Student: The target is a blue (type 1) copper domain-containing protein from Paraburkholderia: MSLTLVPSTIPAGPVEFTITNESRALKHEFMILPWSSASTALPYDQKAQQVNEARLGDLQGVEDLNPRETVTARLVLKPGRYIAFCNEPGHYRDAMRATLVVNAVK

The starting binder is a nanobody, numbered sequentially rather than by an antibody scheme: QVQLQESGGGLVQAGGSLRLSCAASGSLSSFRRIDWDRQAPGKQRELVATILSDGTTYYADSVKGRFTISRDNAKNTVYLQMNSLKPEDTAVYYCNAAPLDSRGLRVDYWGQGTQVTVSS

This is the structural model for those sequences.
Amino acid sequence: MSLTLVPSTIPAGPVEFTITNESRALKHEFMILPWSSASTALPYDQKAQQVNEARLGDLQGVEDLNPRETVTARLVLKPGRYIAFCNEPGHYRDAMRATLVVNAVK
Amino acid sequence: QVQLQESGGGLVQAGGSLRLSCAASGSLSSFRRIDWDRQAPGKQRELVATILSDGTTYYADSVKGRFTISRDNAKNTVYLQMNSLKPEDTAVYYCNAAPLDSRGLRVDYWGQGTQVTVSS
């Protein structure tokens, strides 16, 4: 399982993502938040097998990406480093995460 | 659900001005973000302007300095003031919004919008 961002460095402000779930069977999510460490140790609920979203601020994203679905979603991102991930049970640990760098606009 | 309705389009000569309105059926404070988009014939839809609940604004480079997005919370209306209009601004203009509970704005479908036509 993987999550890929193209490009992985963007300007701050309003951003439009085209998000494709390429799985034929699995539902996914696209969640994103500021996170300064590339190590990706988000607070995790072992029992639920999910990132503990109640522990996170500034979480944005799109839920309920059905198999083979493409959606367009608009977010507003401030400058910083971000982690993007899927929070379907087990998917965060199964490498459904990526880093995004958001640069200040001059 | 709060609904948005565009109005204020029309025919105008190049160099002219128009003010578009996006009227909400409820309180503007229930939205985190309101956008104006446009789509010209044969072109992709383009984000034109954004206003956030805290008053922060963003503009596409093609309209910076000419267009101003604003809101009137008492009238539950967001405006797009379009000055120094060019023929290239000819398009159907749409507004759209993200509720406070929304983590993002899914771009699903658009209403009828309001036609702006700028003659040379």

Where do they meet?

Tutor: Mostly along the target's strands. Binder D35 and D37 form salt bridges with target R74, while binder L52 and Y58 rest against target V76. CDR3 pairs backbone to backbone with target G61, T72 and R74. All structures and effects on binding here are a model's plausible guesses, not measurements.

Student: What does Y58→W/A98→R/D108→Q do to the starting binder?

Tutor: It is predicted to impair binding severely. Y58 in CDR2 originally lies against target G13, P14 and V76, while A98 and D108 in CDR3 have no stable partners. The candidate cannot be placed reliably, so the cause is unclear.

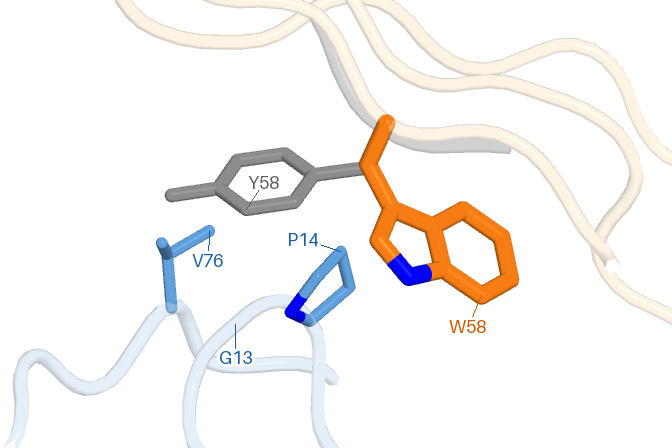
Y58→W overlaid on the earlier pose near target G13, P14 and V76, with the old side chain gray, the new one orange and target residues blue. Only one of the repeated predictions is pictured each time, with dashes for its possible hydrogen bonds; a bond that most other predictions lack is treated as absent in the text.

Student: And just Y58→W/A98→R?

Tutor: That also ranks far worse than the start, with no dependable pose. The loss therefore does not require the change at 108, but the larger ring and the added charge cannot be judged separately.

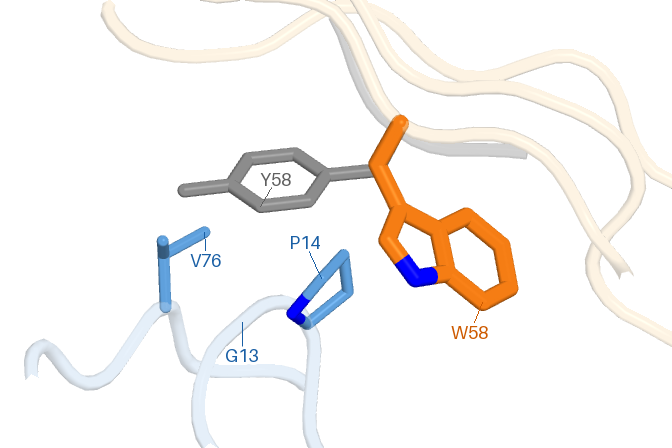
Y58→W overlaid on the earlier pose, beside target G13, P14 and V76.

Student: What about R33→F/Y58→W?

Tutor: It underperforms badly in silico. R33 in CDR1 lies against target R74, despite their like charges, and hydrogen bonds to the target's L75 backbone. Phenylalanine removes both the charge and the donor, but no reliable pose shows what follows.

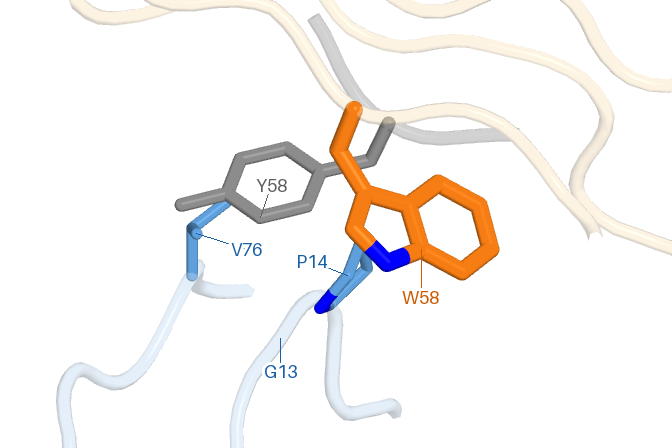
Y58→W with target G13, P14 and V76.

Student: How does L52→Y fare?

Tutor: It is predicted to be very harmful. This CDR2 leucine makes a nonpolar contact with target V76. A long, rigid ring may not fit there, though the candidate's placement is too uncertain to tell.

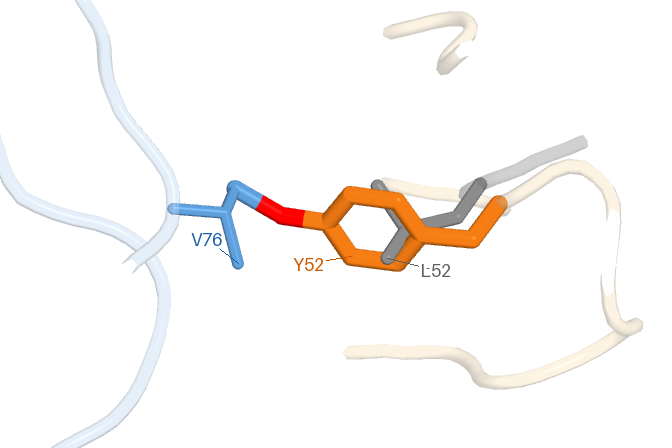
L52→Y beside target V76.

Student: And R33→K/V107→N?

Tutor: The pair is predicted to be strongly deleterious, and no credible pose emerges. Lysine keeps the positive charge near target R74, while asparagine makes polar a CDR3 side chain that lies against target T72 and R74. Either could matter.

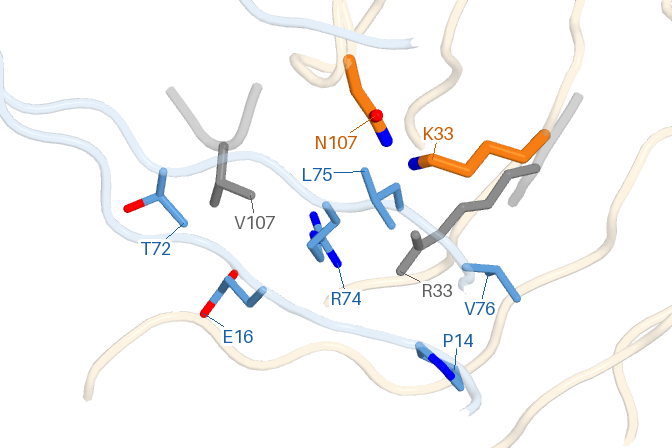
R33→K/V107→N near target T72, R74, L75 and V76.

Student: What happens with R33→F/G104→D?

Tutor: It is predicted to improve binding greatly and becomes the current lead. F33 lies against target R74 and V76, plausibly replacing charge repulsion with a ring suited to both arginine and valine. D104 in CDR3 only grazes target G61, much as glycine does. Binder R32 now reaches target Q60, and binder D54 forms a salt bridge with target K78. Neither change can take sole credit.

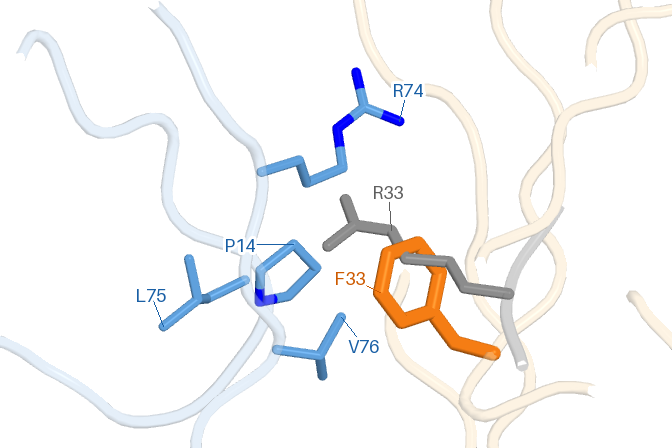
R33→F among target P14, R74, L75 and V76.

Student: Building on that, what does L52→R do?

Tutor: It ranks far worse. Like leucine, arginine touches target V76 and K78, and it adds a hydrogen bond to the V76 backbone. However, it brings positive charge close to K78, and some contacts elsewhere disappear. Together with the tyrosine result, this suggests a compact nonpolar side chain fits best.

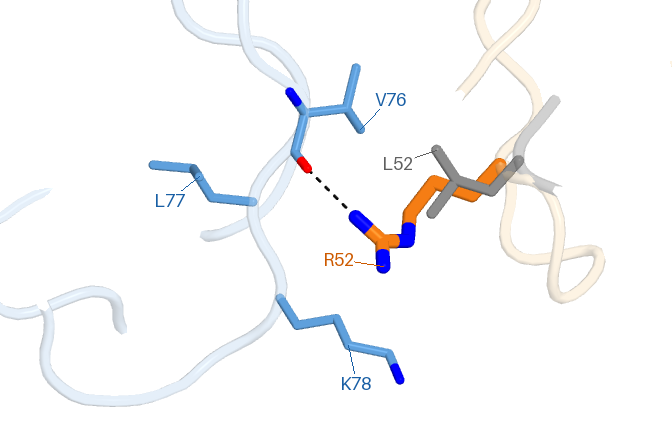
L52→R beside target V76, L77 and K78.

Student: How about F33→M?

Tutor: It underperforms the current lead in silico. Methionine still touches target R74, but trades V76 for L75, and binder T50 loses target V76 too. The flat ring probably covers this surface better than a flexible chain.

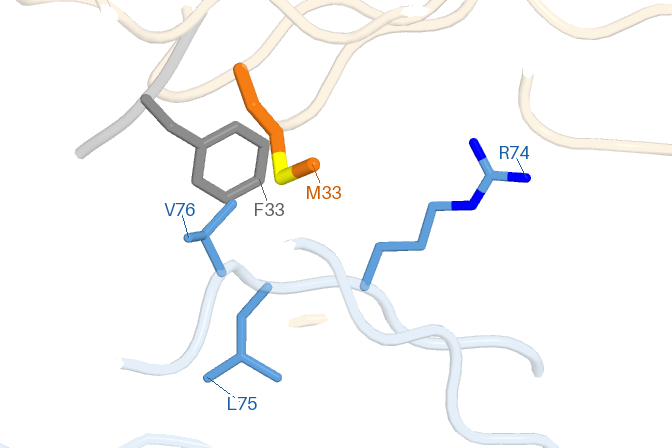
F33→M with target R74, L75 and V76.

Student: And R32→L?

Tutor: A large impairment of binding is predicted. This CDR1 arginine rests on target Q60, whereas leucine finds no lasting partner. Binder R103 also loses its backbone bond to target G61. A long polar side chain may help hold both loops in place.

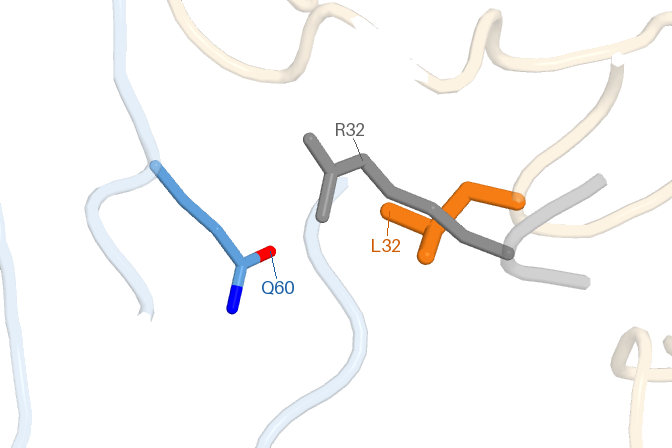
R32→L near target Q60.

Student: What comes of R32→G/Y58→F/D104→K?

Tutor: It ranks far worse, with no trustworthy pose. The changes remove the side chain touching target Q60, strip the hydroxyl from the ring by target P14, and reverse a charge near target G61. Their effects cannot be separated.

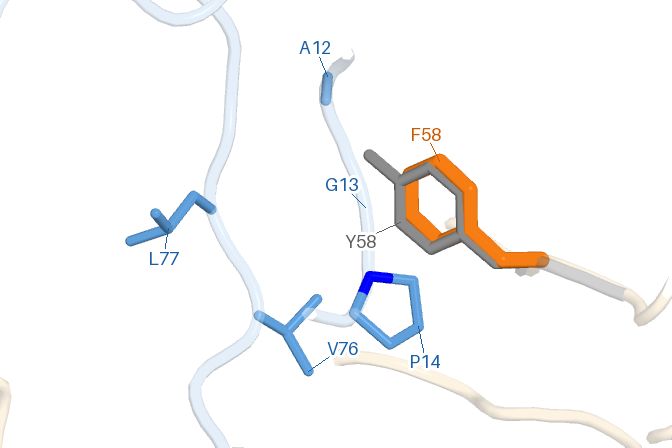
Y58→F overlaid on the earlier pose, near target G13, P14 and V76.

Student: What about D108→Q alone?

Tutor: It is predicted to be helpful, and it joins the current lead. Aspartate has no stable partner here, and glutamine merely brushes target R74. The other new feature is binder K64 approaching the like-charged target K106, so the contacts do not explain the gain.

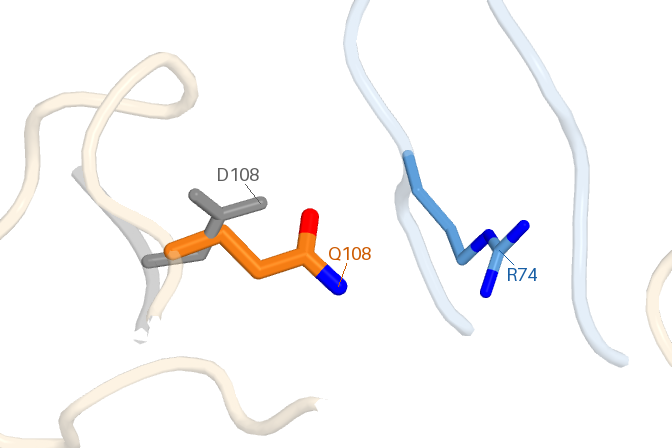
D108→Q near target R74.

Student: How does D35→E/R103→P/L105→F do?

Tutor: It is predicted to be highly deleterious. E35 in CDR1 keeps the salt bridge with target R74. In CDR3, F105 retains leucine's contacts, including target V62, A73 and L75, and also reaches I19 and F30. Proline keeps a backbone bond to target G61 but gives up R103's salt bridges with target E53 and E63. That lost charge pairing is a plausible cost, though crowding by F105 is possible too.

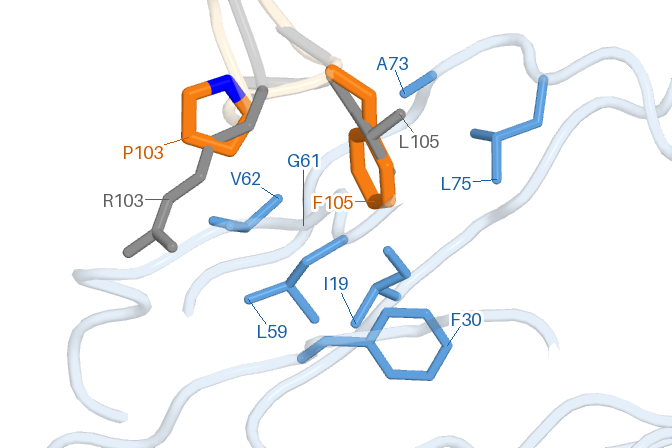
L105→F/R103→P among target I19, F30, G61, V62, A73 and L75.

Student: And D104→H?

Tutor: It underperforms by a wide margin in silico. Histidine settles against target E63, where aspartate only skims G61, but binder R103 loses target L59 and its backbone bond to G61. The new contact seems to come at the cost of rearranging CDR3.

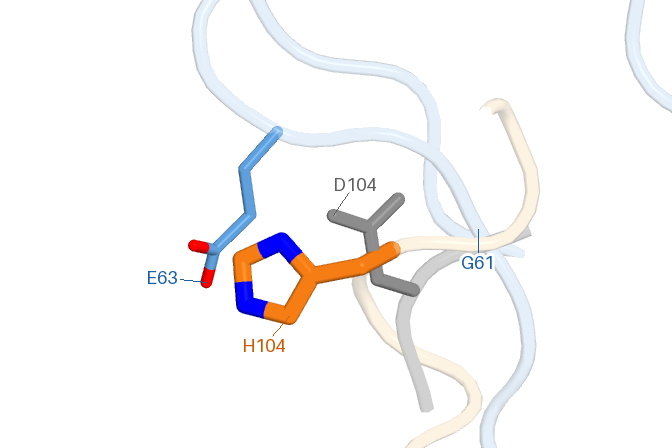
D104→H beside target G61 and E63.

Student: What does T50→V/Y58→R give?

Tutor: These CDR2 changes rank worse. Valine makes firmer contact with target P14 than threonine does, while R58 keeps P14 but loses G13 and V76. Arginine may suit this nonpolar patch less than a ring, though its effect is not isolated.

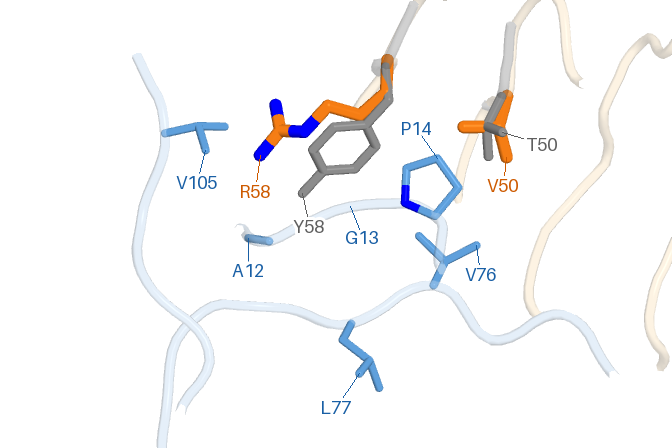
Y58→R/T50→V near target G13, P14 and V76.

Student: And D54→T/Y58→R?

Tutor: That is predicted to impair binding sharply. R58 again touches only target P14, and threonine in CDR2 abandons the salt bridge with target K78. The loss is larger than with the previous R58 candidate, which hints that the acid at 54 matters.

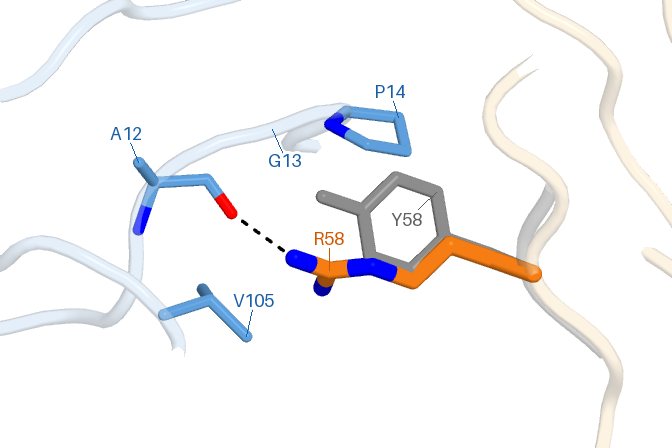
Y58→R near target A12, G13 and P14, with the earlier binder overlaid on the new pose.

Student: What happens with T56→I/Y58→W/A98→R?

Tutor: It outperforms in silico and takes over as the current lead. I56 in CDR2 lightly touches target K78, where threonine has no partner. W58 rests on target P14, also losing G13 and V76, and R98 gains a hydrogen bond to target Q60. Since Y58→W/A98→R is predicted to be very harmful in the starting binder, its effect apparently depends on I56 or on the changes already adopted.

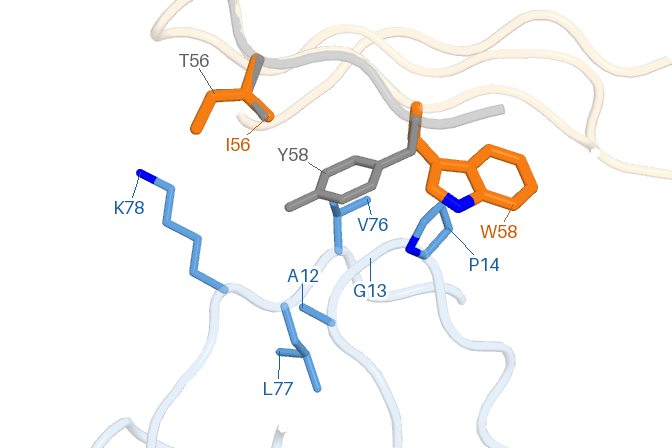
Y58→W/T56→I near target P14, V76 and K78.

Student: How about F33→Q/D54→Y/L105→Q?

Tutor: It is predicted to be very harmful and yields no convincing pose. It removes the ring on target R74 and V76, the acid paired with target K78, and the leucine nestled among target V62, A73 and L75. A polar amide probably suits that pocket poorly, but any of these losses could contribute.

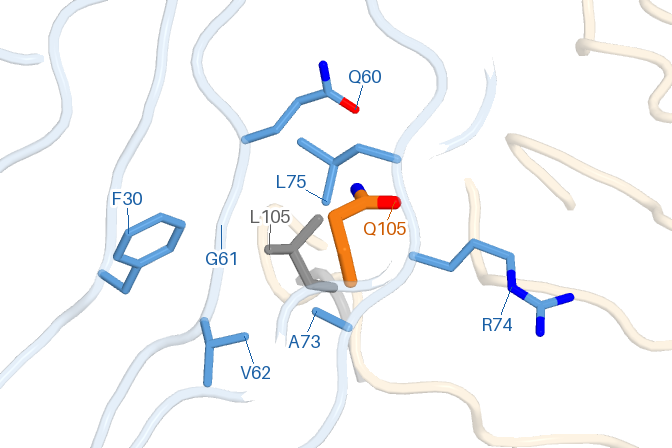
L105→Q among target G61, V62, A73 and L75.

Student: And D35→S/D54→N/R106→T?

Tutor: This candidate ranks far worse, and its pose shifts. Binder D35, D54 and R106 (in CDR3) form salt bridges with target R74, K78 and E69, respectively. Their neutral replacements make glancing contacts at most, suggesting that these charges together help position the binder.

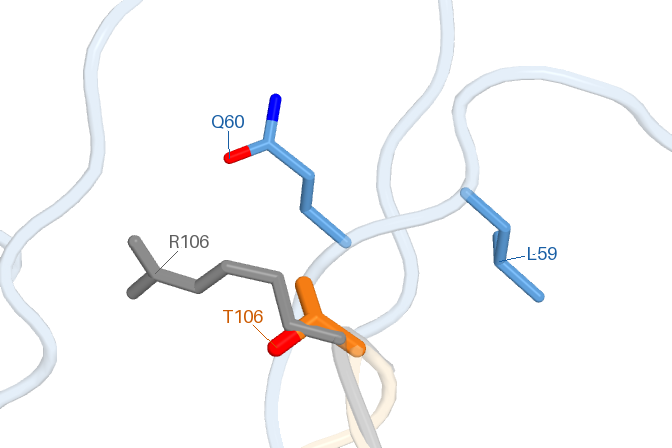
R106→T near target L59 and Q60, with the earlier binder overlaid on the new pose.

Student: What does D35→E/D54→W do?

Tutor: It is predicted to be deleterious. E35 preserves the salt bridge with target R74, although binder L47 loses its contact with that residue. W54 lies against target K78 but cannot pair with its charge. Either the longer acid or the missing charge could be responsible.

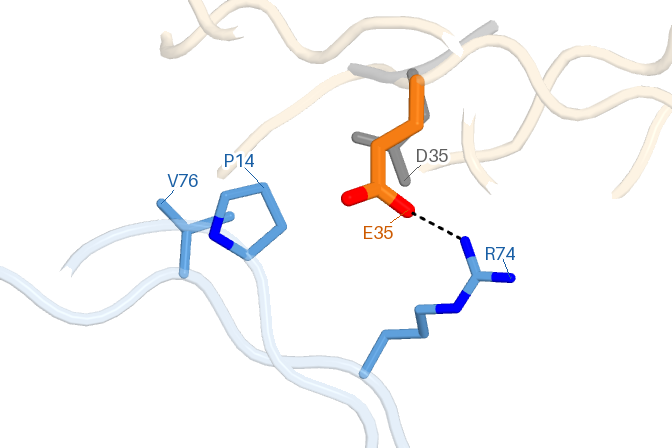
D35→E near target P14, R74 and V76.

Student: Which design is best overall?

Tutor: The one carrying R33→F/T56→I/Y58→W/A98→R/G104→D/D108→Q. It ranks far better than the start and has a confidently predicted interface: QVQLQESGGGLVQAGGSLRLSCAASGSLSSFRFIDWDRQAPGKQRELVATILSDGITWYADSVKGRFTISRDNAKNTVYLQMNSLKPEDTAVYYCNARPLDSRDLRVQYWGQGTQVTVSS

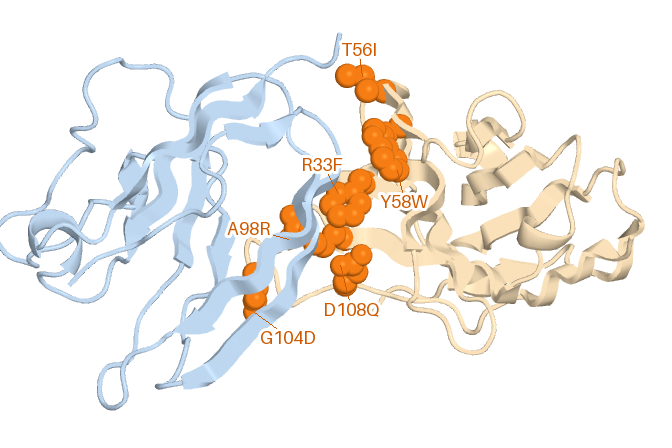
The final complex, with the target pale blue, the binder pale orange and side chains that differ from the start shown as orange spheres.

Student: So what does this target want from a binder?

Tutor: The predictions favor nonpolar contacts surrounded by matched charges. Target R74 is met by binder D35 and framework D37, with F33 covering it and target V76. Binder L52 suits V76, an aromatic residue at 58 covers target P14, and binder D54 pairs with target K78.

In CDR3, L105 occupies the pocket by target V62, A73 and L75, and the backbone bonds to target G61. Binder R103 pairs with target E53 and E63, and binder R106 with target E69. Target Q60 takes hydrogen bonds from binder R32 and R98, with R32 also reaching target D58. Binder Q108 is favored over aspartate, for no clear reason.

The clearest things to avoid, from single changes, are tyrosine or arginine at binder position 52, leucine at 32, histidine at 104 and, less severely, methionine at 33. Combined changes also argue against removing the salt bridges or making position 105 polar. Extra contacts do not guarantee better predicted binding, and a change that ranks poorly in one background can belong to a better design in another.